Engineer: The target is the GyrI-like domain-containing protein from Tateyamaria.

Target sequence: MAEVVTLDALVLGGVRRRFPVVERLALIPSAFDALSVLQRRAGILVSGPETALYQIMGDDIEVTVGVPMDEMLPGFERFEIARARALWHRHRGPLAGLPQVYQMLHAEADAQGLTPTGIAREAYRIIAENDAHNVCDVYLDVE

Starting binder, the first baseline: MKLSDEEIEALKEELRAAEEEYAARLRRRARRGGGREDRILAALFEAFVGFAIFRLEHYLRPD

Here is the predicted structure of the unmutated complex.
């Protein structure tokens, strides 16, 4: 079901924010509004998949959102993502199904004796008007 | 840093409520001429909420 793959190093141009999951969760929508201003100002095209990278930091989640980008557009910060190994699953359908994908990936890591690093990635291949047609590649980084 | 089952469920409810509020805001913008960019923002927020809910279930729940 899930495969271990090698992810080449890449450079994301985007924004990074840290969210305290256990406190002030109502502030998350306003933080995403701030991220959206940069994306709209830049006029991001569909030349590469929008990518989210999550890193667990104690009780916080650090979120990096961006696109593969060689030269940074104004307002975009450069994030260099090192080569890594990850368990991979291609999710088709509503993104409400992603918690179950992460459950499966962690179960697969356990079954294979792999140790998750605390980093997860999502590449949004297709975001359709009908969310039954979404395609999102999900990666759970492993040591 | 353990949370009780009640605290975890309350946080999950807050996350789902925040997601619904943000999605409703974006649907209103889309009807006034929003488009693909608003769909992507909604997807990003929905995906983040999903990851956060998973984290609450797997990393913060007591043994």

Analyst: Every structure and every change in binding discussed here is computed; none of it has been measured.

Engineer: The first trial is E to R at position 46 of the binder, in helix 2. How does the replacement fare?

Analyst: It ranks far worse, so the baseline stays as it is. In the baseline, E46 lies against the target's L95, and its side chain hydrogen-bonds to the backbone of A96. With R46 the model settles on no pose it can trust, so neither contact can be counted on. A likely reason is that R reverses the charge and is bulkier than E.

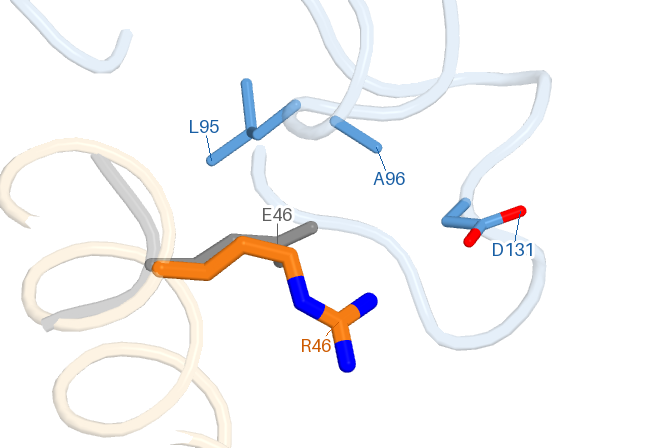
Close-up of E to R at position 46, with the old side chain gray, the new one orange and the target's L95, A96 and D131 blue. Dashes in these pictures mark polar contacts in a single prediction; the text follows the consensus of the predictions, so the two can differ.

Engineer: Next is Y to E at position 59, near the end of helix 2. What does swapping a ring for an acid do?

Analyst: It is expected to hurt, though less severely than the first replacement, and the baseline is kept. Y59 rests on the target's I56 and hydrogen-bonds to H106. E59 has only faint contact with either residue. The loss of the aromatic ring probably matters, since a charged side chain is a poor partner for greasy I56.

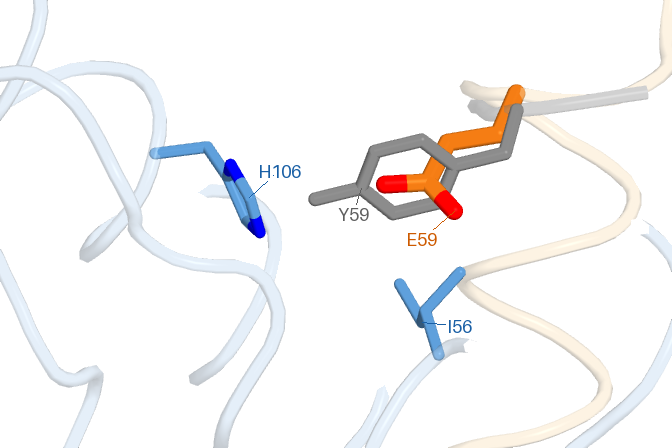
Close-up of Y to E at position 59, with the target's I56 and H106 drawn.

Engineer: The third trial puts a long side chain where there is a very small one: A to R at position 47, also in helix 2.

Analyst: This ranks far worse, and the baseline is unchanged. A47 sits against the target's Y124. Once R is there, the predicted complex loses its confidence altogether. The inference is about size: a side chain as small as A suggests little spare room, and R is both long and charged.

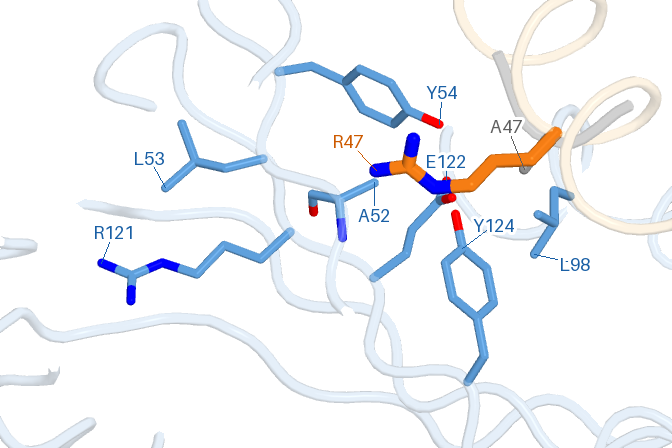
Close-up of A to R at position 47, with the variant laid onto the earlier design's pose and the target's A52, L53, Y54, L98, R121, E122 and Y124 drawn.

Engineer: What about F to Q at position 45, one more helix 2 residue?

Analyst: A large loss is predicted, so F45 remains in the baseline. Its ring covers the target's I28, P29 and F32, a thoroughly nonpolar group. The model finds no reliable placement for the Q45 version. Q is polar and has no ring, which probably suits such a greasy patch badly.

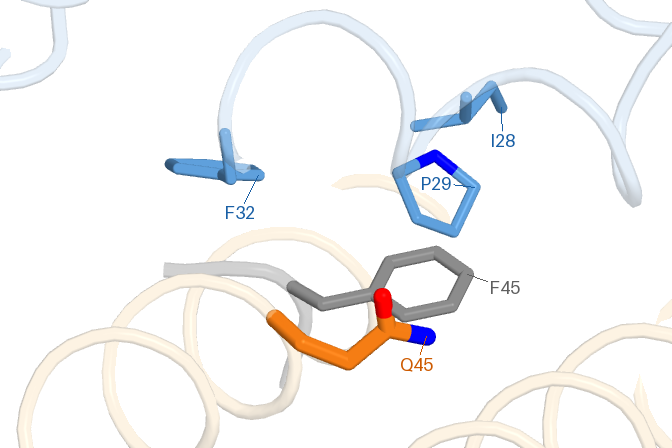
Close-up of F to Q at position 45, with the target's I28, P29 and F32 drawn.

Engineer: Back to position 46 with a different residue, E to P. The baseline still has E there, touching L95 and bonded to the backbone of A96.

Analyst: P is expected to hurt badly, and the baseline again stands. The predicted complex is too uncertain to say what P46 touches. Here the backbone offers a plausible reason: P fits poorly within a helix, and position 46 is well inside helix 2. P also cannot replace the polar end of E.

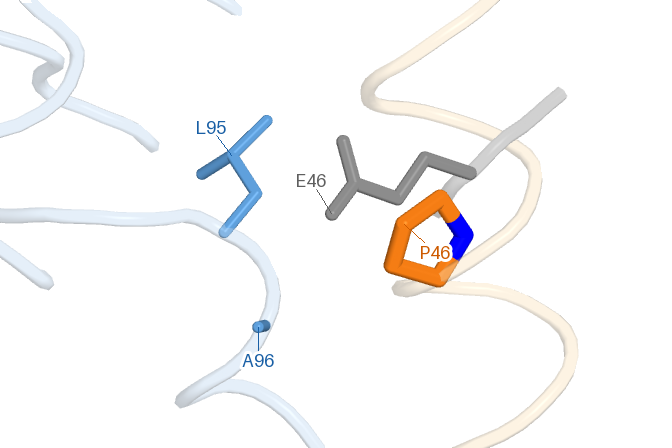
Close-up of E to P at position 46, with the target's L95 and A96 drawn.

Engineer: Then F to Q at position 51, further along the same helix. Does a polar side chain work at this point?

Analyst: It ranks far worse; F51 is retained. This ring meets five target residues, Y54, I56, I61, Y102 and A120, which makes it one of the broadest contacts in the design. With Q51 there is no dependable pose. The surroundings are mostly nonpolar or aromatic, so trading a ring for a polar amide probably costs a good deal.

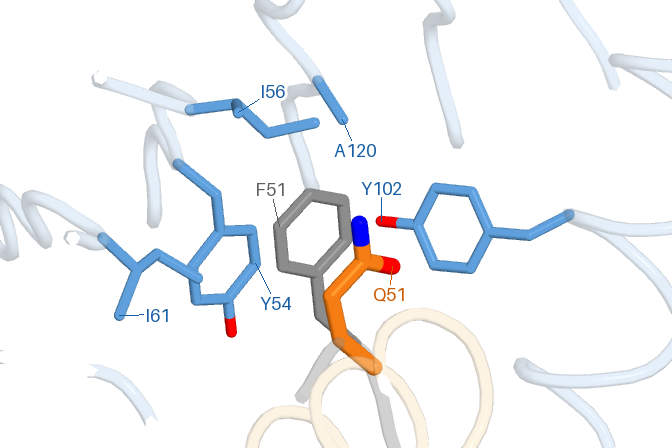
Close-up of F to Q at position 51, with the target's Y54, I56, I61, Y102 and A120 drawn.

Engineer: Now a replacement near the start of helix 2, E to V at position 37.

Analyst: The prediction is a large drop, and the baseline does not change. The contacts give little warning of it, because E37 only grazes the target's R40 and I44. The V37 version has no trustworthy pose, so there is nothing to compare. The cause stays open.

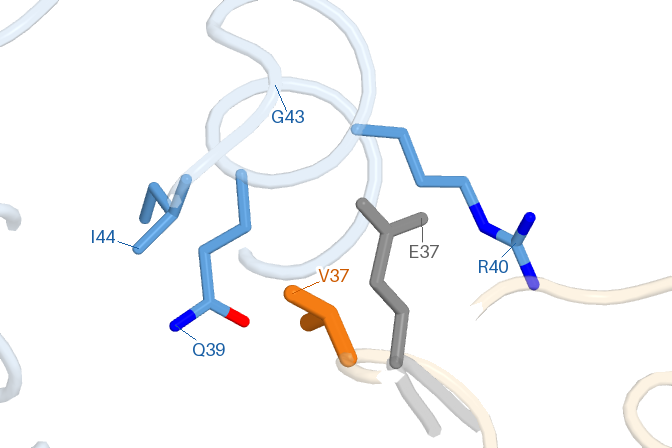
Close-up of E to V at position 37, with the variant laid onto the earlier design's pose and the target's Q39, R40, G43 and I44 drawn.

Engineer: Moving to helix 1, the eighth trial is Y to S at position 22. S keeps a hydroxyl but drops the ring.

Analyst: That ranks far lower, and Y22 is kept. Y22 leans on the target's P29 and F32 and also hydrogen-bonds to D33. No confident complex is predicted with S22. A hydroxyl alone is evidently not enough in the model; the missing size and aromatic surface are the likely shortfall.

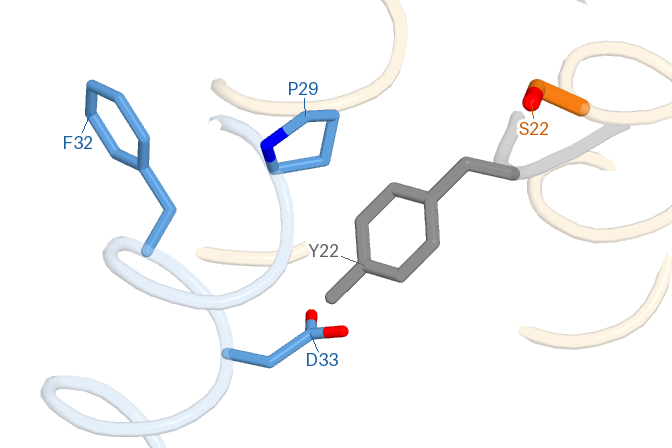
Close-up of Y to S at position 22, with the target's P29, F32 and D33 drawn.

Engineer: What happens with L to E at position 60, in the loop after helix 2?

Analyst: It ranks about level with the baseline, which is therefore kept. L60 has only slight contact with the target's V22 and D59, and E60 has no lasting contact at all. Elsewhere, the binder's M1 gains a hydrogen bond from its backbone to D59, L41 reaches F32, and E57 bonds to Q103, while L44 loses V65. With so little at stake at position 60 itself, a neutral result is unsurprising.

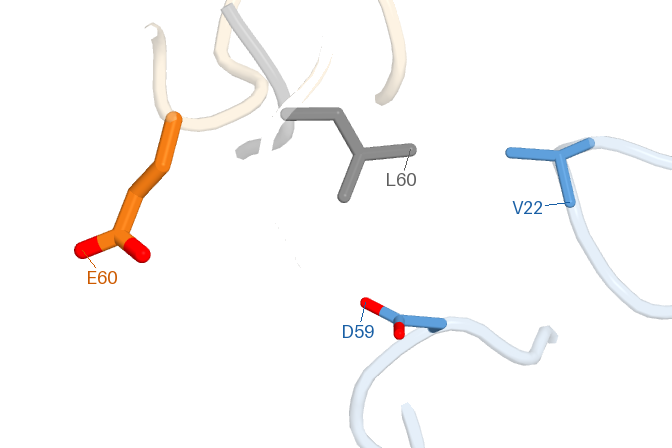
Close-up of L to E at position 60, with the target's V22 and D59 drawn.

Engineer: Position 51 comes up again, this time F to G, which removes the side chain entirely.

Analyst: This is expected to hurt as severely as Q did, and the baseline keeps F51. The ring's five partners, Y54, I56, I61, Y102 and A120, are left without it, and the model no longer gives a confident pose. G has no side chain to fill that space, and Q filled it with the wrong character. Both results fit a need for a large nonpolar ring.

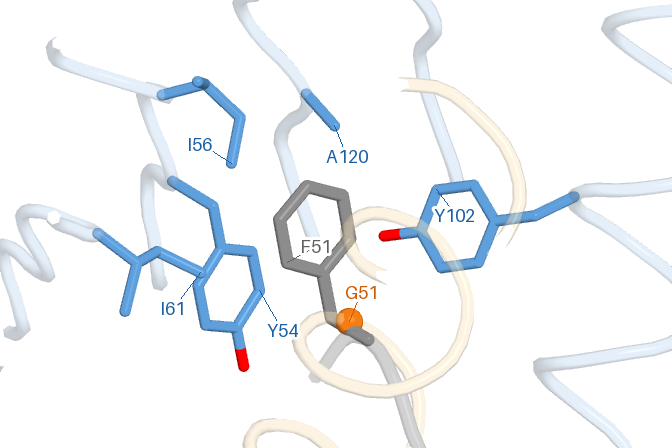
Close-up of F to G at position 51, with the target's Y54, I56, I61, Y102 and A120 drawn.

Engineer: The reverse kind of change follows: G to Q at position 50, which adds a side chain to helix 2.

Analyst: It ranks better, and Q50 enters the baseline. G50 scarcely meets the target's P99, whereas Q50 lies against both A96 and P99. The side chain of the binder's R39 also gains a hydrogen bond to the backbone of I127, while E46 loses its bond to the backbone of A96. The extra reach of Q is a reasonable explanation, since it covers surface that G leaves bare.

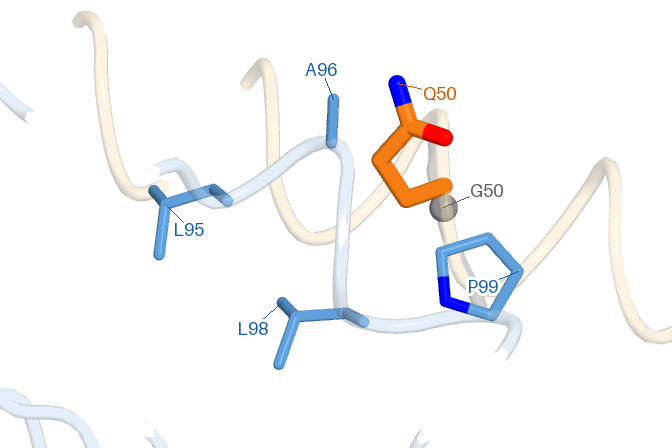
Close-up of G to Q at position 50, with the target's L95, A96, L98 and P99 drawn.

Engineer: With Q50 in place, the next trial is L to V at position 11 in helix 1.

Analyst: No real change is predicted, so L11 stays. In the current baseline L11 only skims the target's V21, and V11 settles against V21 and V22. The two side chains are both nonpolar and close in size, which probably explains why the swap matters so little.

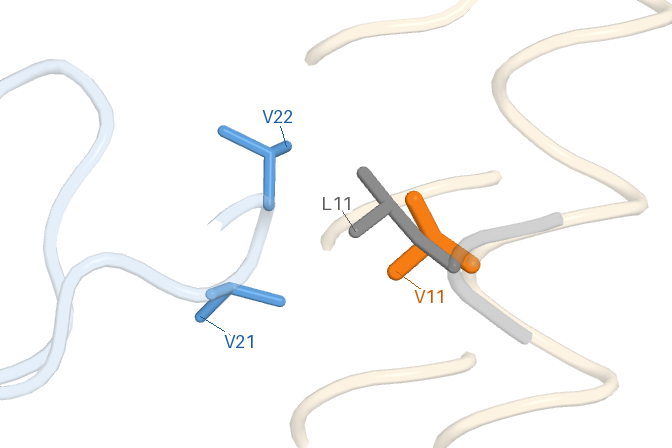
Close-up of L to V at position 11, with the target's V21 and V22 drawn.

Engineer: Position 47 returns, now going smaller: A to G.

Analyst: This is expected to help, and G47 joins Q50 in the baseline. A47 presses on the target's Y124; G47 has only light contact with Y54, L95, L98, E122 and Y124. Nearby, the binder's A43 now meets Y124 and L44 meets E50, although R39 gives up its bond to the backbone of I127. Together with the poor result for R, this suggests a tight spot where less bulk is favored.

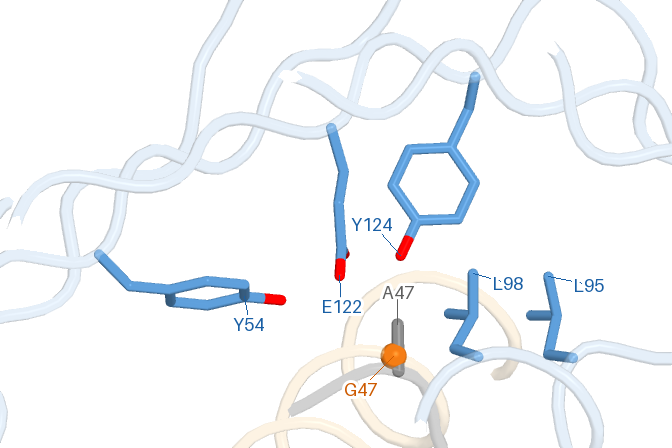
Close-up of A to G at position 47, with the target's Y54, L95, L98, E122 and Y124 drawn.

Engineer: Position 46 still holds E. Does E to N, which is shorter and uncharged, make a difference?

Analyst: It ranks about the same, and E46 is kept. Both side chains rest on the target's L95. With N46, the binder's R39 recovers its bond to the backbone of I127, and Q50 also reaches L95. So the negative charge does not seem essential here, and a modest polar side chain appears to be enough.

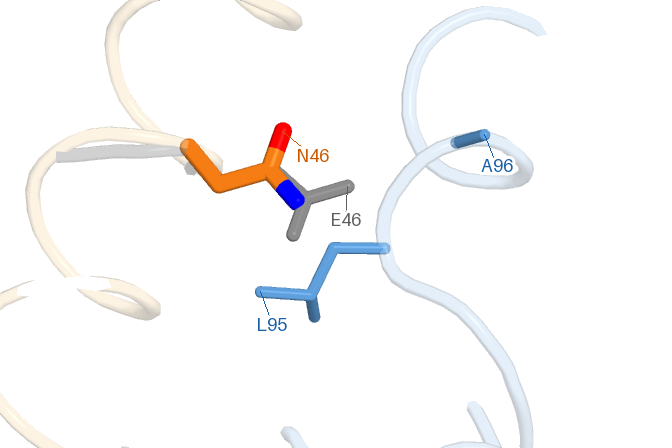
Close-up of E to N at position 46, with the target's L95 and A96 drawn.

Engineer: The loop residue at position 60 is tried once more, as L to R.

Analyst: It ranks better, and R60 becomes part of the baseline alongside Q50 and G47. Its own contacts do not explain why, because neither L60 nor R60 holds steadily to the target in this comparison. The changes lie elsewhere: the binder's R55 and Y59 both come to rest on the target's V21, and Y59 also meets D59, while R55 loses its hydrogen bond to the backbone of G58. Whether those shifts cause the gain is uncertain.

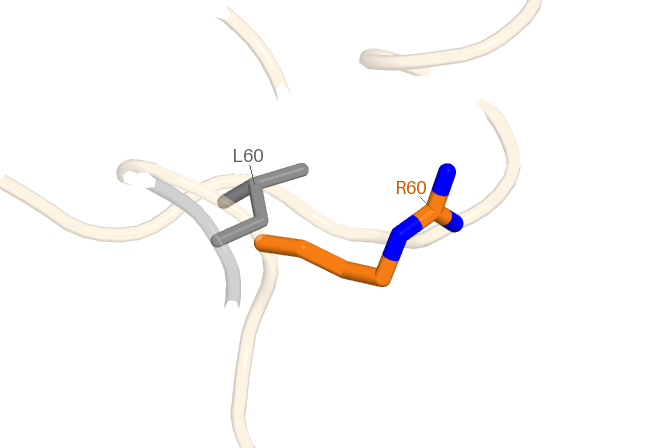
Close-up of L to R at position 60, where no target residue is close enough to be drawn.

Engineer: At position 37, V did badly in the original baseline. What does E to Q do in the current one?

Analyst: The ranking hardly moves, and E37 stays. E37 lightly touches the target's R40, and Q37 has similarly light contact with S36, Q39 and R40. Losing the negative charge therefore seems tolerable, so charge alone probably does not account for the poor result with V. That earlier drop remains unexplained.

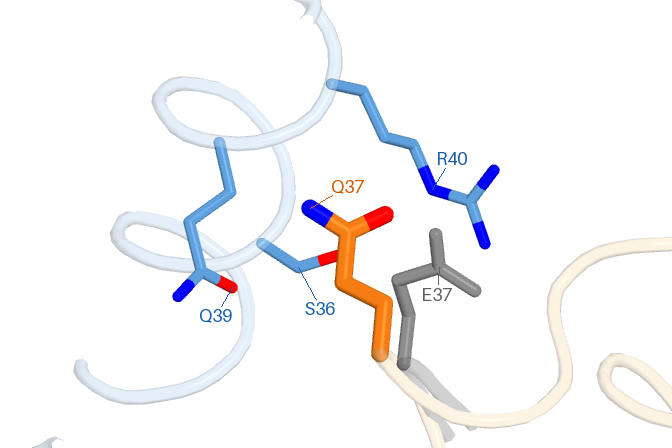
Close-up of E to Q at position 37, with the target's S36, Q39 and R40 drawn.

Engineer: Then L to Q at position 41, in the first half of helix 2.

Analyst: This comes out roughly even, leaving L41 in the baseline. L41 sits on the target's S36; Q41 does the same and adds a hydrogen bond to it. Elsewhere, the binder's Y22 gains contact with D33, and R39 loses its contact with I127. A polar side chain can suit polar S36, but the new bond brings no predicted advantage overall.

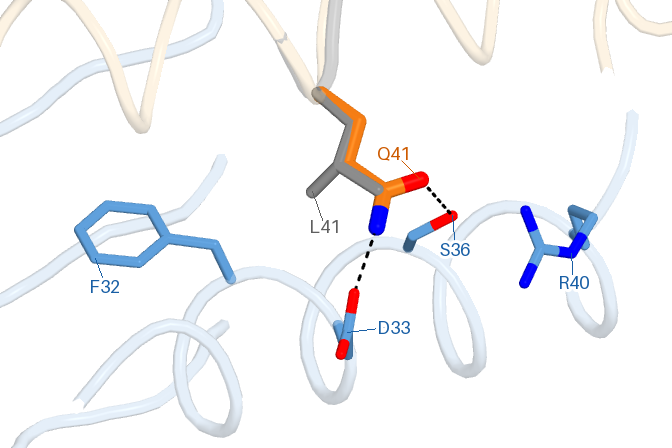
Close-up of L to Q at position 41, with the target's F32, D33, S36 and R40 drawn.

Engineer: Would more bulk be useful at position 52 of helix 2, with A to I?

Analyst: It makes no clear difference, and A52 is kept. A52 only brushes the target's I61. I52 brushes V21 and I28 as well, but none of these becomes a firm contact. The larger nonpolar side chain is tolerated, and it probably adds too little contact to matter.

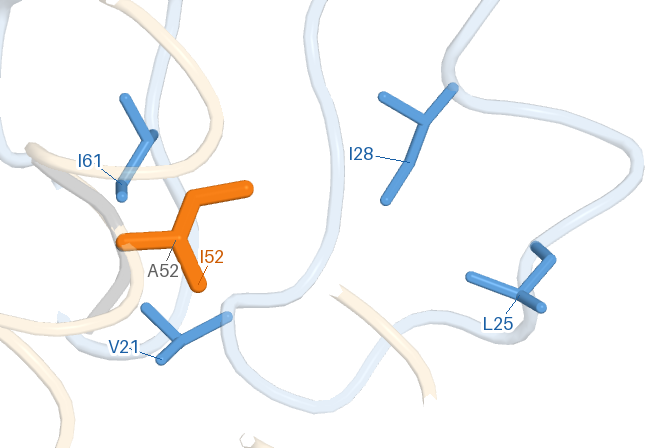
Close-up of A to I at position 52, with the target's V21, L25, I28 and I61 drawn.

Engineer: One more replacement at position 46: E to I, a nonpolar side chain facing L95.

Analyst: It ranks far worse, so E46 stays. E46 rests on L95, but I46 keeps no steady contact with the target. Other contacts go too: the binder's R39 loses its salt bridge with E129, L44 loses E50, and R55 loses V21. The one gain is I40 against I127. Since E and N both do acceptably, the likely problem is the loss of a polar end.

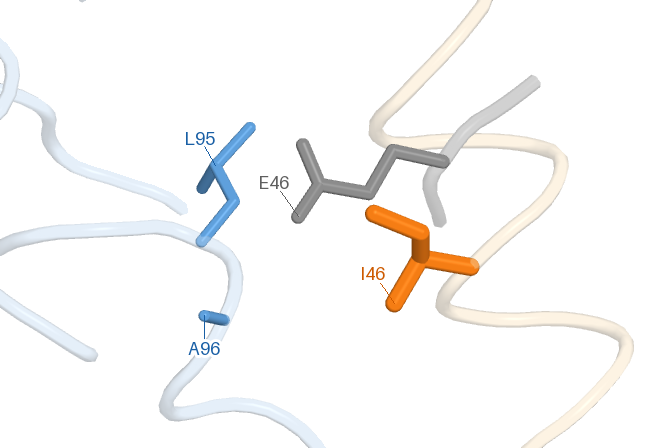
Close-up of E to I at position 46, with the target's L95 and A96 drawn.

Engineer: That was the last trial. Which design comes out on top?

Analyst: The best is the baseline as it now stands, the starting binder with Q50, G47 and R60. It ranks far better than the start, and its predicted interface is confident.

Final binder: MKLSDEEIEALKEELRAAEEEYAARLRRRARRGGGREDRILAALFEGFVQFAIFRLEHYRRPD

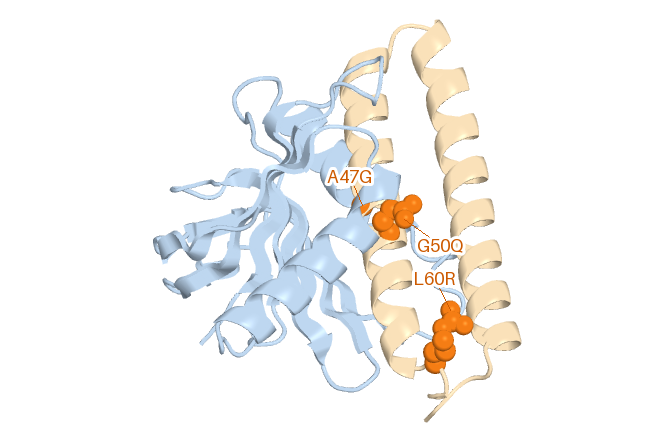
The whole final complex, with the target pale blue, the binder pale orange, and the side chains that differ from the start shown as orange spheres.

Engineer: What, then, does this target want from a binder?

Analyst: The predictions favor a helix that offers large aromatic side chains to the target's greasy surface. F51 is the clearest case, since both Q and G there rank far worse. F45, set against P29 and F32, should also stay a nonpolar ring, judging from Q alone. F48 and F54 make broad contacts in the final model, but neither was varied, so their importance is only inferred.

Engineer: And the tyrosines?

Analyst: Y22 and Y59 pair a ring with a hydrogen bond, and the predictions favor keeping both. S at position 22 and E at position 59 each rank worse.

Engineer: Where does size or polarity decide the matter?

Analyst: Position 47 wants almost nothing: G ranks above A, and R is far worse. Position 50 gains from Q, which covers A96 and P99. Position 46 accepts E or N beside L95, while R, P and I are all best avoided. At position 60, R is favored and E is neutral, though they were tried in different baselines and the contacts give no clear reason.

Engineer: Which positions leave more freedom?

Analyst: V at 11, Q at 41 and I at 52 all rank about level. Position 37 accepts Q but not V, for reasons the contacts do not show. At the charged edge, D38 faces the target's R40 and R39 faces E129. Those opposite charges look worth keeping, though neither residue was replaced. Above all, the predictions advise against putting polar side chains in place of the buried rings, or bulk at position 47.